Substitutions in a minibinder against a Bacillus group-specific protein

The target is a group-specific protein from Bacillus, or possibly one domain of it.

Target sequence: MNFILHGSKHTVLASVFDSFQGREKEFNWLITDMEIVAQQEEKLIRDYPKMSHPIVWIAGEDLSNLVKKYNPQFIWGVLSAFDKSINIDINNLLVEPYANGNEGLWVPSPNIQHPQAKIEIVCWDSSLMLLLSNDINIDDKFRNYFKEARDLNAYNSEF

Starting binder sequence: MKTQKEFMKELYDALIELLEKLLEGEISPEDYRKKRRKLRKKEYRYIVKHEDDDDFDEGMGLPRDPPGGINMSKEEIREEIEYIRKKR

Predicted complex (target, then binder):
């Protein structure tokens, strides 16, 4: 199911991961098209050197921890979740998900950009987030936590 | 040493310049988006540093990219320039 959730506080991702009740730790994550700011950004990069690169492959446990500890603002970013059994070679990406300039996010039924990903989180200009999901458990948790979240497909069809 | 108003004026002026270049075809939509997100990053670095200051004005900010409107028409670009000029 696909959702849109407005508010700059939702591109910090701490509450989004709270809504997942730890499920984000069950995946590995590809982060692309990333632009972040954090108050302790130098310490964040020291603790998680991968975050200094334009393309990031990170375990969900580490991503969950860095979000909680450093509270980075994702101005832009696409975070794609993969089952732990899937290995992504970031030096030979077949698909590089992106948000900035992507008209495909705003069609009536947008798809998760990476064919092997189960979940895609889009942080859009630090103003809103999108959740594209093939995981009904995540869908139920997210919807129950965020009553104000809207169906993205319905939202896009109104234009 | 700059006030928030002086800092934001520089960002507004930079964004107007980018929009004028986009309108005239001097930069591509892709180049515009890359440069605009750098301006957004400067804004957020200022916000993170100053948001707890007594005189911080939450109402000052660069406009957000609207959902669904990735490529602006020439008329939309002109309207955005006028909107930003009013905020300067």

All structures and binding effects here are computed, and none is measured.

The first mutant is D65H+I70L, with the starting binder as the template. Both positions lie in a loop. D65 rests against target W124 and D125, with backbone hydrogen bonds to both, and I70 lies on target G101, N102 and E103. Introduced into this binder, the pair is a large setback for predicted binding. The model finds no reliable placement for the mutant, so there are no new contacts to read, and neither substitution can be singled out.

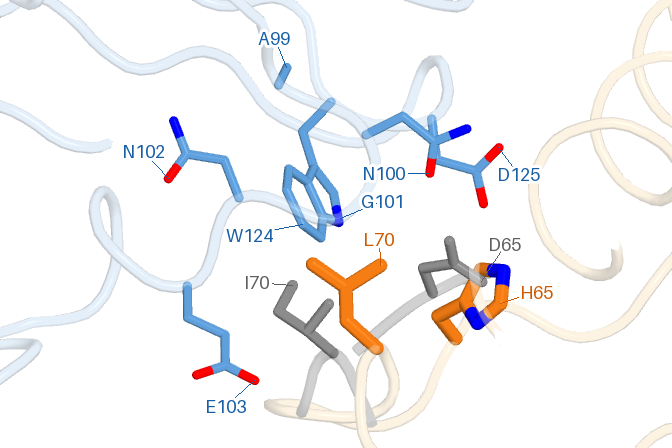
D65H+I70L laid onto the template's pose near target G101, N102, E103, W124 and D125, with old side chains gray, new ones orange and target residues blue. Each close-up shows one of several predicted models, with close polar atoms joined by dashes; only those that persist from model to model count as bonds in the text.

D54E+I70S changes loop residue D54, which has no lasting contact with the target, and again replaces the isoleucine lying on target G101 to E103. In this mutant, interaction with the target is predicted to be favoured, and it becomes the template. E54 also has no lasting contact, S70 only grazes target E103, and binder N71 loses its hydrogen bond to that glutamate. The contacts do not explain the gain.

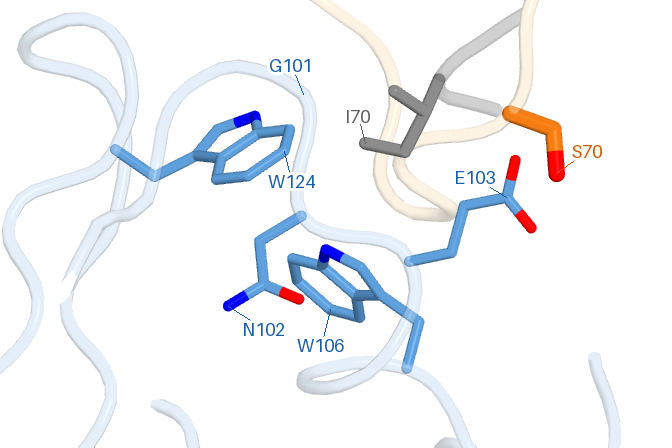
I70S beside target G101, N102 and E103.

R33E reverses a charge in the binder's second helix, where R33 leans on target N100 and G101. Following R33E, the target is expected to be bound far worse than by the template. No dependable complex emerges. The binding site is rich in acidic residues, so glutamate probably brings repulsion as well as losing the arginine's reach.

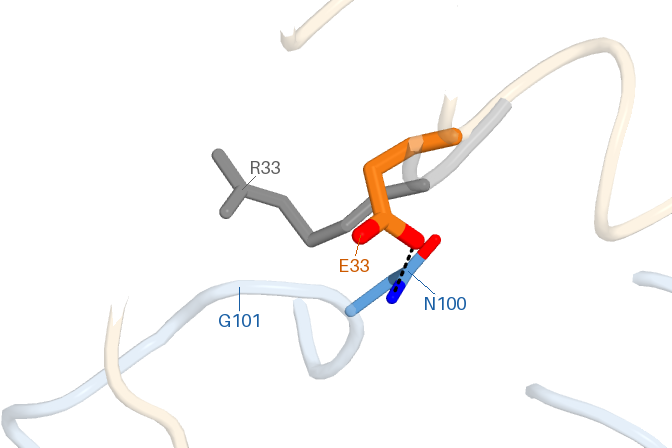
R33E beside target N100 and G101.

R33V+K41E replaces the same arginine together with K41, two turns along the helix, which lies against target E35, V37 and I75 and forms a salt bridge with E35. In the prediction, this mutant looks like a large step backward. Its position on the target is unresolved. A glutamate facing target E35 would turn attraction into repulsion, although the short valine at binder position 33 may also contribute.

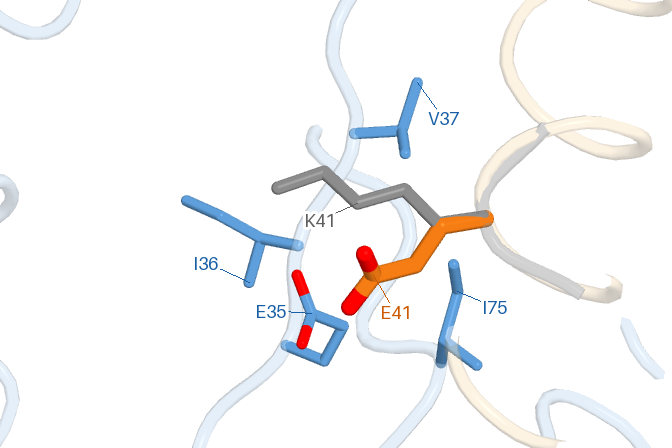
K41E laid onto the template's pose near target E35, V37 and I75.

P67I replaces a loop proline that sits against target W106 and Y155. Predicted affinity goes down sharply. The binder no longer docks convincingly. Isoleucine is also nonpolar, which suggests that proline offers something more specific, perhaps a fixed backbone turn or a ring that fits against aromatic side chains.

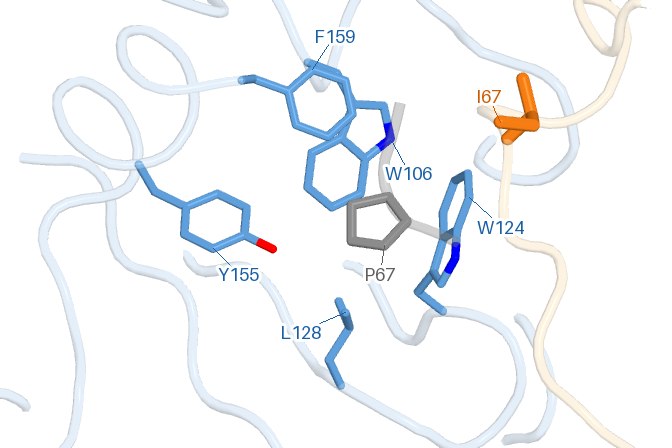
P67I laid onto the template's pose near target W106, W124 and Y155.

D65G removes the loop side chain that touches target W124 and sits close to the like charge of target D125. The mutant is computed to be strongly affinity-lowering, and it has no trustworthy bound arrangement. Any relief from repulsion seems outweighed by lost packing and by a looser loop, which could make the backbone hydrogen bonds harder to hold.

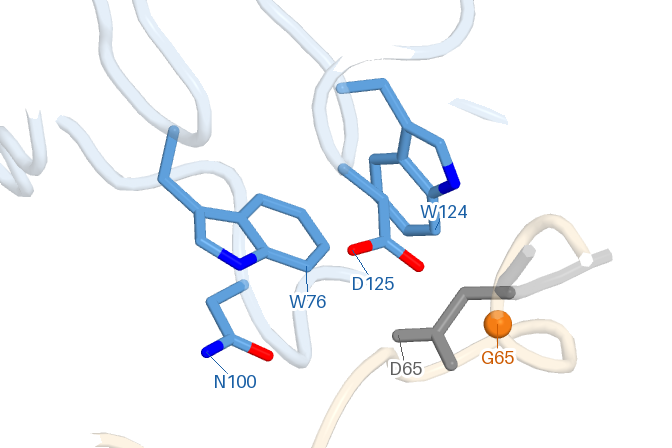
D65G beside target W76, W124 and D125.

R37L+S70R alters both helix and loop. Binder R37 forms salt bridges with target D33 and E35, hydrogen-bonds to the target backbone at D33 and M34, and rests on W76, while S70 just brushes target E103. Introduced into the template, the pair is a setback for predicted binding. L37 touches only target E35, and R70 still hardly reaches E103. Binder R33 loses target N100 and K41 loses target V37, though Y44 gains a hydrogen bond to target Q73. Losing the polar network of R37 is the likeliest cause, but the pair does not isolate it.

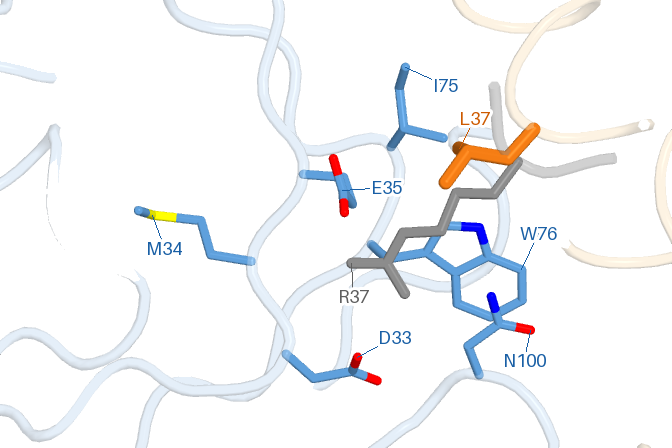
R37L beside target D33, M34, E35 and W76.

Y44M replaces a helix tyrosine that covers target V37, Q73, I75 and S126. With this substitution, the modelled interaction is favoured, and Y44M joins D54E+I70S in the template. M44 touches the same target residues. Its flexible side chain may fit the valine and isoleucine more comfortably than a rigid ring does.

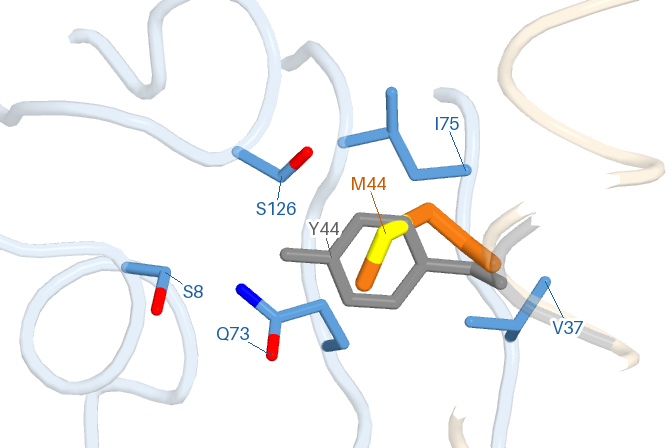
Y44M among target V37, Q73, I75 and S126.

R37W+P63N replaces the arginine that bridges target D33 and E35, along with a loop proline in glancing contact with target D125. Following these substitutions, the target is predicted to be bound far worse than by the template. The model cannot settle on a complex. A bulky, neutral tryptophan cannot make the salt bridges, and removing the proline may also loosen the loop.

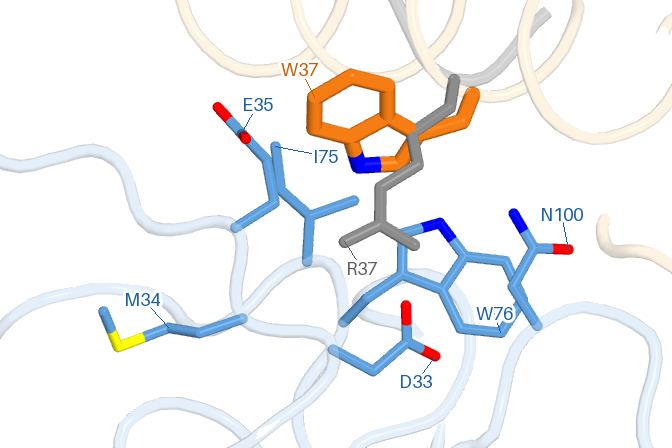
R37W beside target D33, E35 and W76.

R37K keeps the positive charge where arginine engages target D33, E35 and W76. As modelled, the mutant looks like a step backward. K37 retains the salt bridge to target D33 and touches W76 and N100, but the bridge to E35 and the backbone hydrogen bond are gone. On this template, lysine's single amine apparently cannot span the partners that arginine's broad tip holds together.

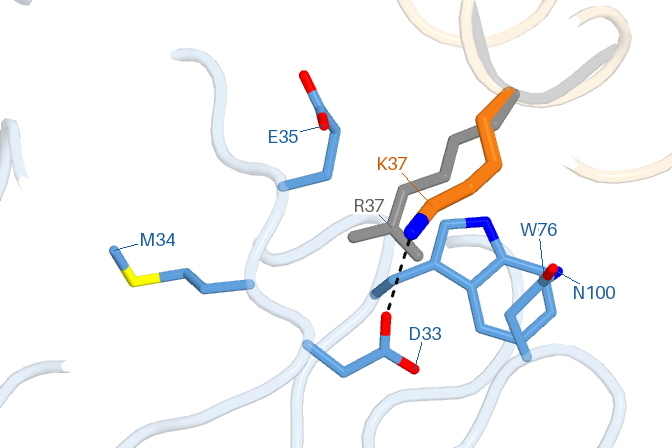
R37K beside target D33, E35, W76 and N100.

M44L+P67Y changes the methionine on target V37, Q73, I75 and S126, and the proline on target W106 and Y155. Predicted affinity falls steeply. L44 reaches only target I75, Y67 holds no consistent contact, and binder D65 comes away from target D125. Helix and loop both lose packing, so either substitution or both could be responsible.

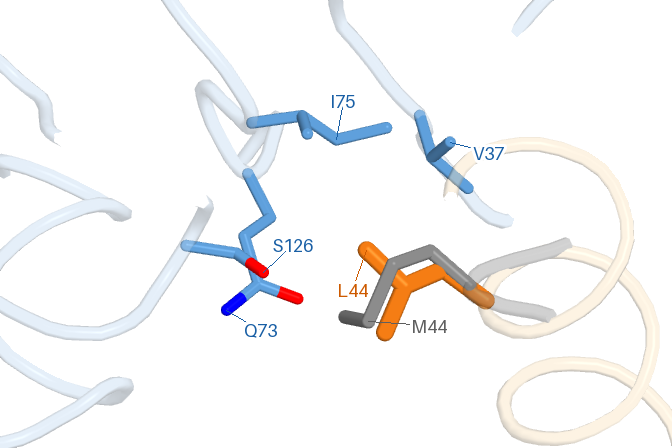
M44L among target V37, Q73, I75 and S126.

R64P+D65M changes neighbouring loop residues. R64 touches target S127, and D65 lies against target W124 and the similarly charged D125. The mutant is computed to be affinity-enhancing, and both substitutions enter the template. P64 still touches S127. M65 keeps the packing and backbone hydrogen bonds with W124 and D125 and also reaches target W76, while binder R40 now rests on D125. Methionine plausibly removes repulsion while adding nonpolar contact, and proline may stiffen the loop, but their shares cannot be separated.

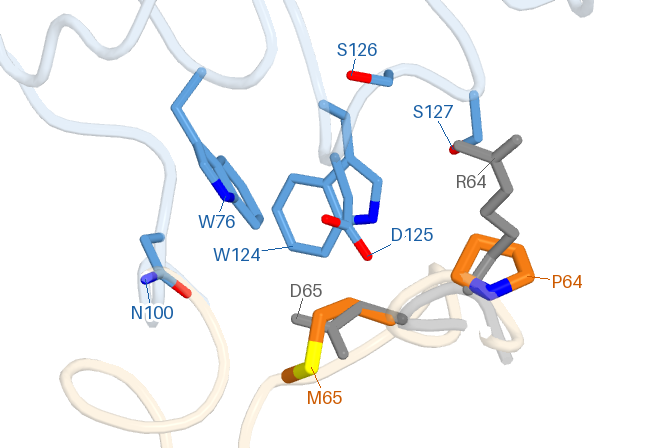
R64P+D65M beside target W76, W124, D125 and S127.

K41I+E51D replaces the lysine that pairs with target E35 and lies on V37 and I75, plus a loop glutamate with no regular partner. Introduced into this binder, the pair is a setback for predicted binding. I41 still touches target E35 and I75 but loses the salt bridge and V37, and D51 skims target Q39. Binder R37 loses its packing on target D33 and its hydrogen bond to M34, while N71 regains its bond to target E103. The missing salt bridge is a likely cause.

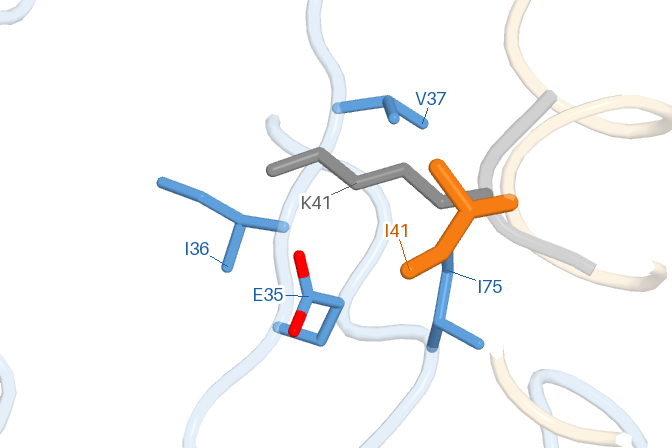
K41I beside target E35, V37 and I75.

R37K is now made on the template carrying P64 and M65, where the arginine bridges target D33 and E35, bonds to the backbone of D33 and M34, and rests on W76. In this mutant, the interaction is predicted to be about unaffected, and the template keeps arginine. K37 pairs with target E35 and touches W76, and binder N71 bonds to target E103. The cost of lysine seems to depend on the rest of the binder, and the altered loop may compensate here.

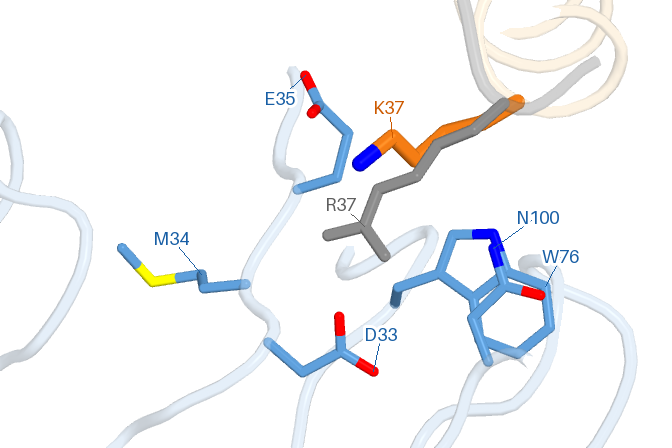
R37K beside target D33, M34, E35 and W76.

R36Y+G69Y replaces a helix arginine salt-bridged to target D125 and a loop glycine in faint contact with target E103 and W106. Following this pair, the target is expected to be bound worse than by the template. Y36 touches and hydrogen-bonds to D125, while Y69 finds no stable partner. Binder S70 gains a bond to target E103, but R37 loses some contact with target D33 and M34, and R40 leaves target I75. The lost charge pair or the loss of glycine's backbone freedom could each account for this.

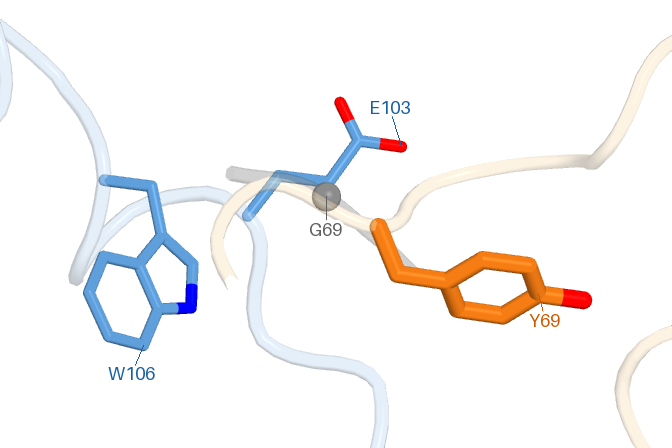
G69Y beside target E103 and W106.

R37H+P64N changes the arginine held by target D33, M34, E35 and W76, and the proline on target S127. The mutant looks like a step backward in the prediction. H37 touches and hydrogen-bonds to target E35 and W76 but forms no salt bridge, and N64 stays on S127. Binder P67 picks up target Y155, while R40 loses target I75. A short, mostly neutral histidine probably suits this acidic spot poorly, though a more flexible loop may share the cost.

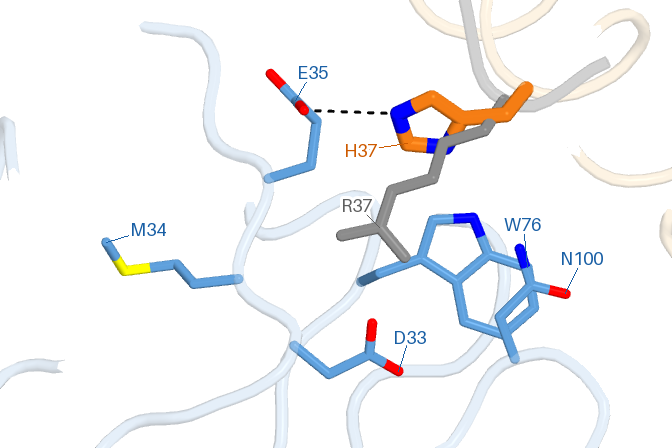
R37H beside target D33, E35 and W76.

R33T+K41I replaces two basic helix residues, R33 on target N100 and G101, and K41 on target E35, V37 and I75. Predicted affinity goes down. T33 reaches only N100, and I41 again lacks the salt bridge and the V37 contact. Binder R37 loses part of its hold on target D33 and M34, although E51 gains a hydrogen bond to target Q39. Shorter, uncharged side chains likely give up both reach and attraction to the acidic surface.

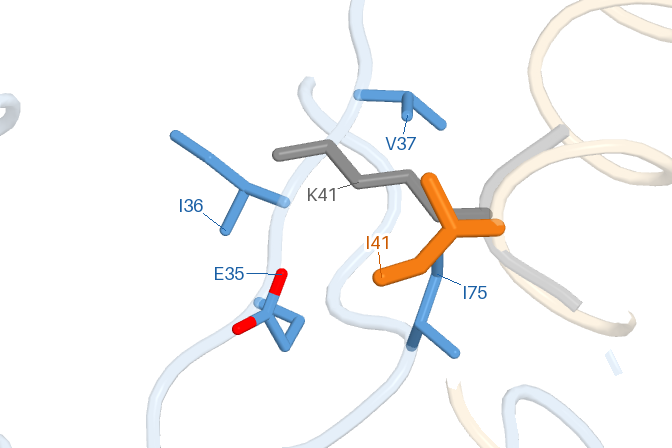
K41I beside target E35, I36, V37 and I75.

R45E+D52T changes a helix arginine resting on target V37 and a loop aspartate without lasting contact. The mutant is computed to be affinity-lowering. E45 scarcely meets V37, T52 gains no partner, and binder R37 loses its packing on target D33, while N71 bonds to target E103. Repulsion between the new glutamate and nearby target E41 is a plausible reason, though R45E is not tested alone.

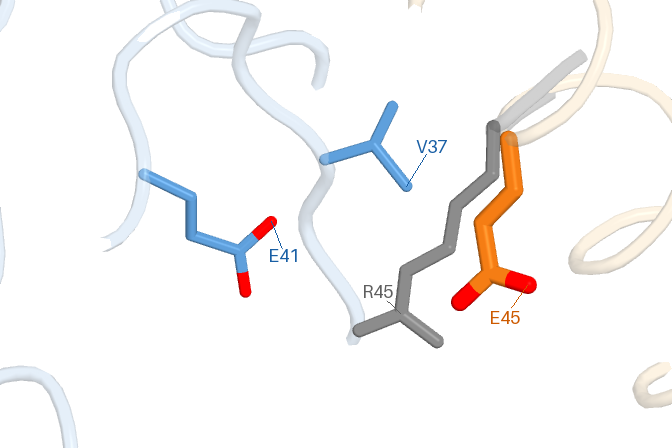
R45E beside target V37 and E41.

The best design overall is the starting binder with Y44M+D54E+R64P+D65M+I70S. It is predicted to bind far better than the start, and its interface is modelled with confidence.

Final binder sequence: MKTQKEFMKELYDALIELLEKLLEGEISPEDYRKKRRKLRKKEMRYIVKHEDDEDFDEGMGLPPMPPGGSNMSKEEIREEIEYIRKKR

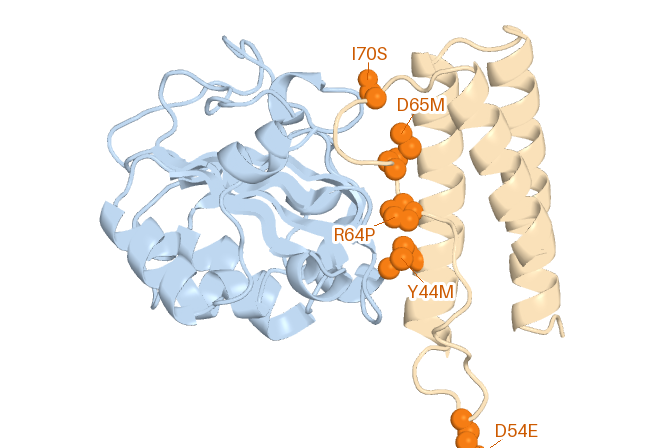
The whole final complex, with the target pale blue, the binder pale orange and side chains that differ from the start as orange spheres.

The predictions favour a helix that presents long, positive side chains to this acidic target. Binder R37 pairs with target D33 and E35, K41 with E35, and R36 and R40 with D125, while R33 lies on target N100 and G101 and R45 on target V37. At binder position 44 they favour methionine over tyrosine against target V37 and I75, with V48 extending the contact to target A38 and Q39. In the loop, they favour P64 together with M65, which packs against target W76 and W124 and keeps the backbone hydrogen bonds, and P67 against target W106. A large nonpolar residue at binder position 70 appears dispensable.

Mutants with acidic or neutral residues in place of the helix's basic ones fare worse in the predictions, although most carry a second substitution, and even lysine at position 37 at best matches arginine. The predictions also argue against glycine at position 65 and against replacing the proline at 67.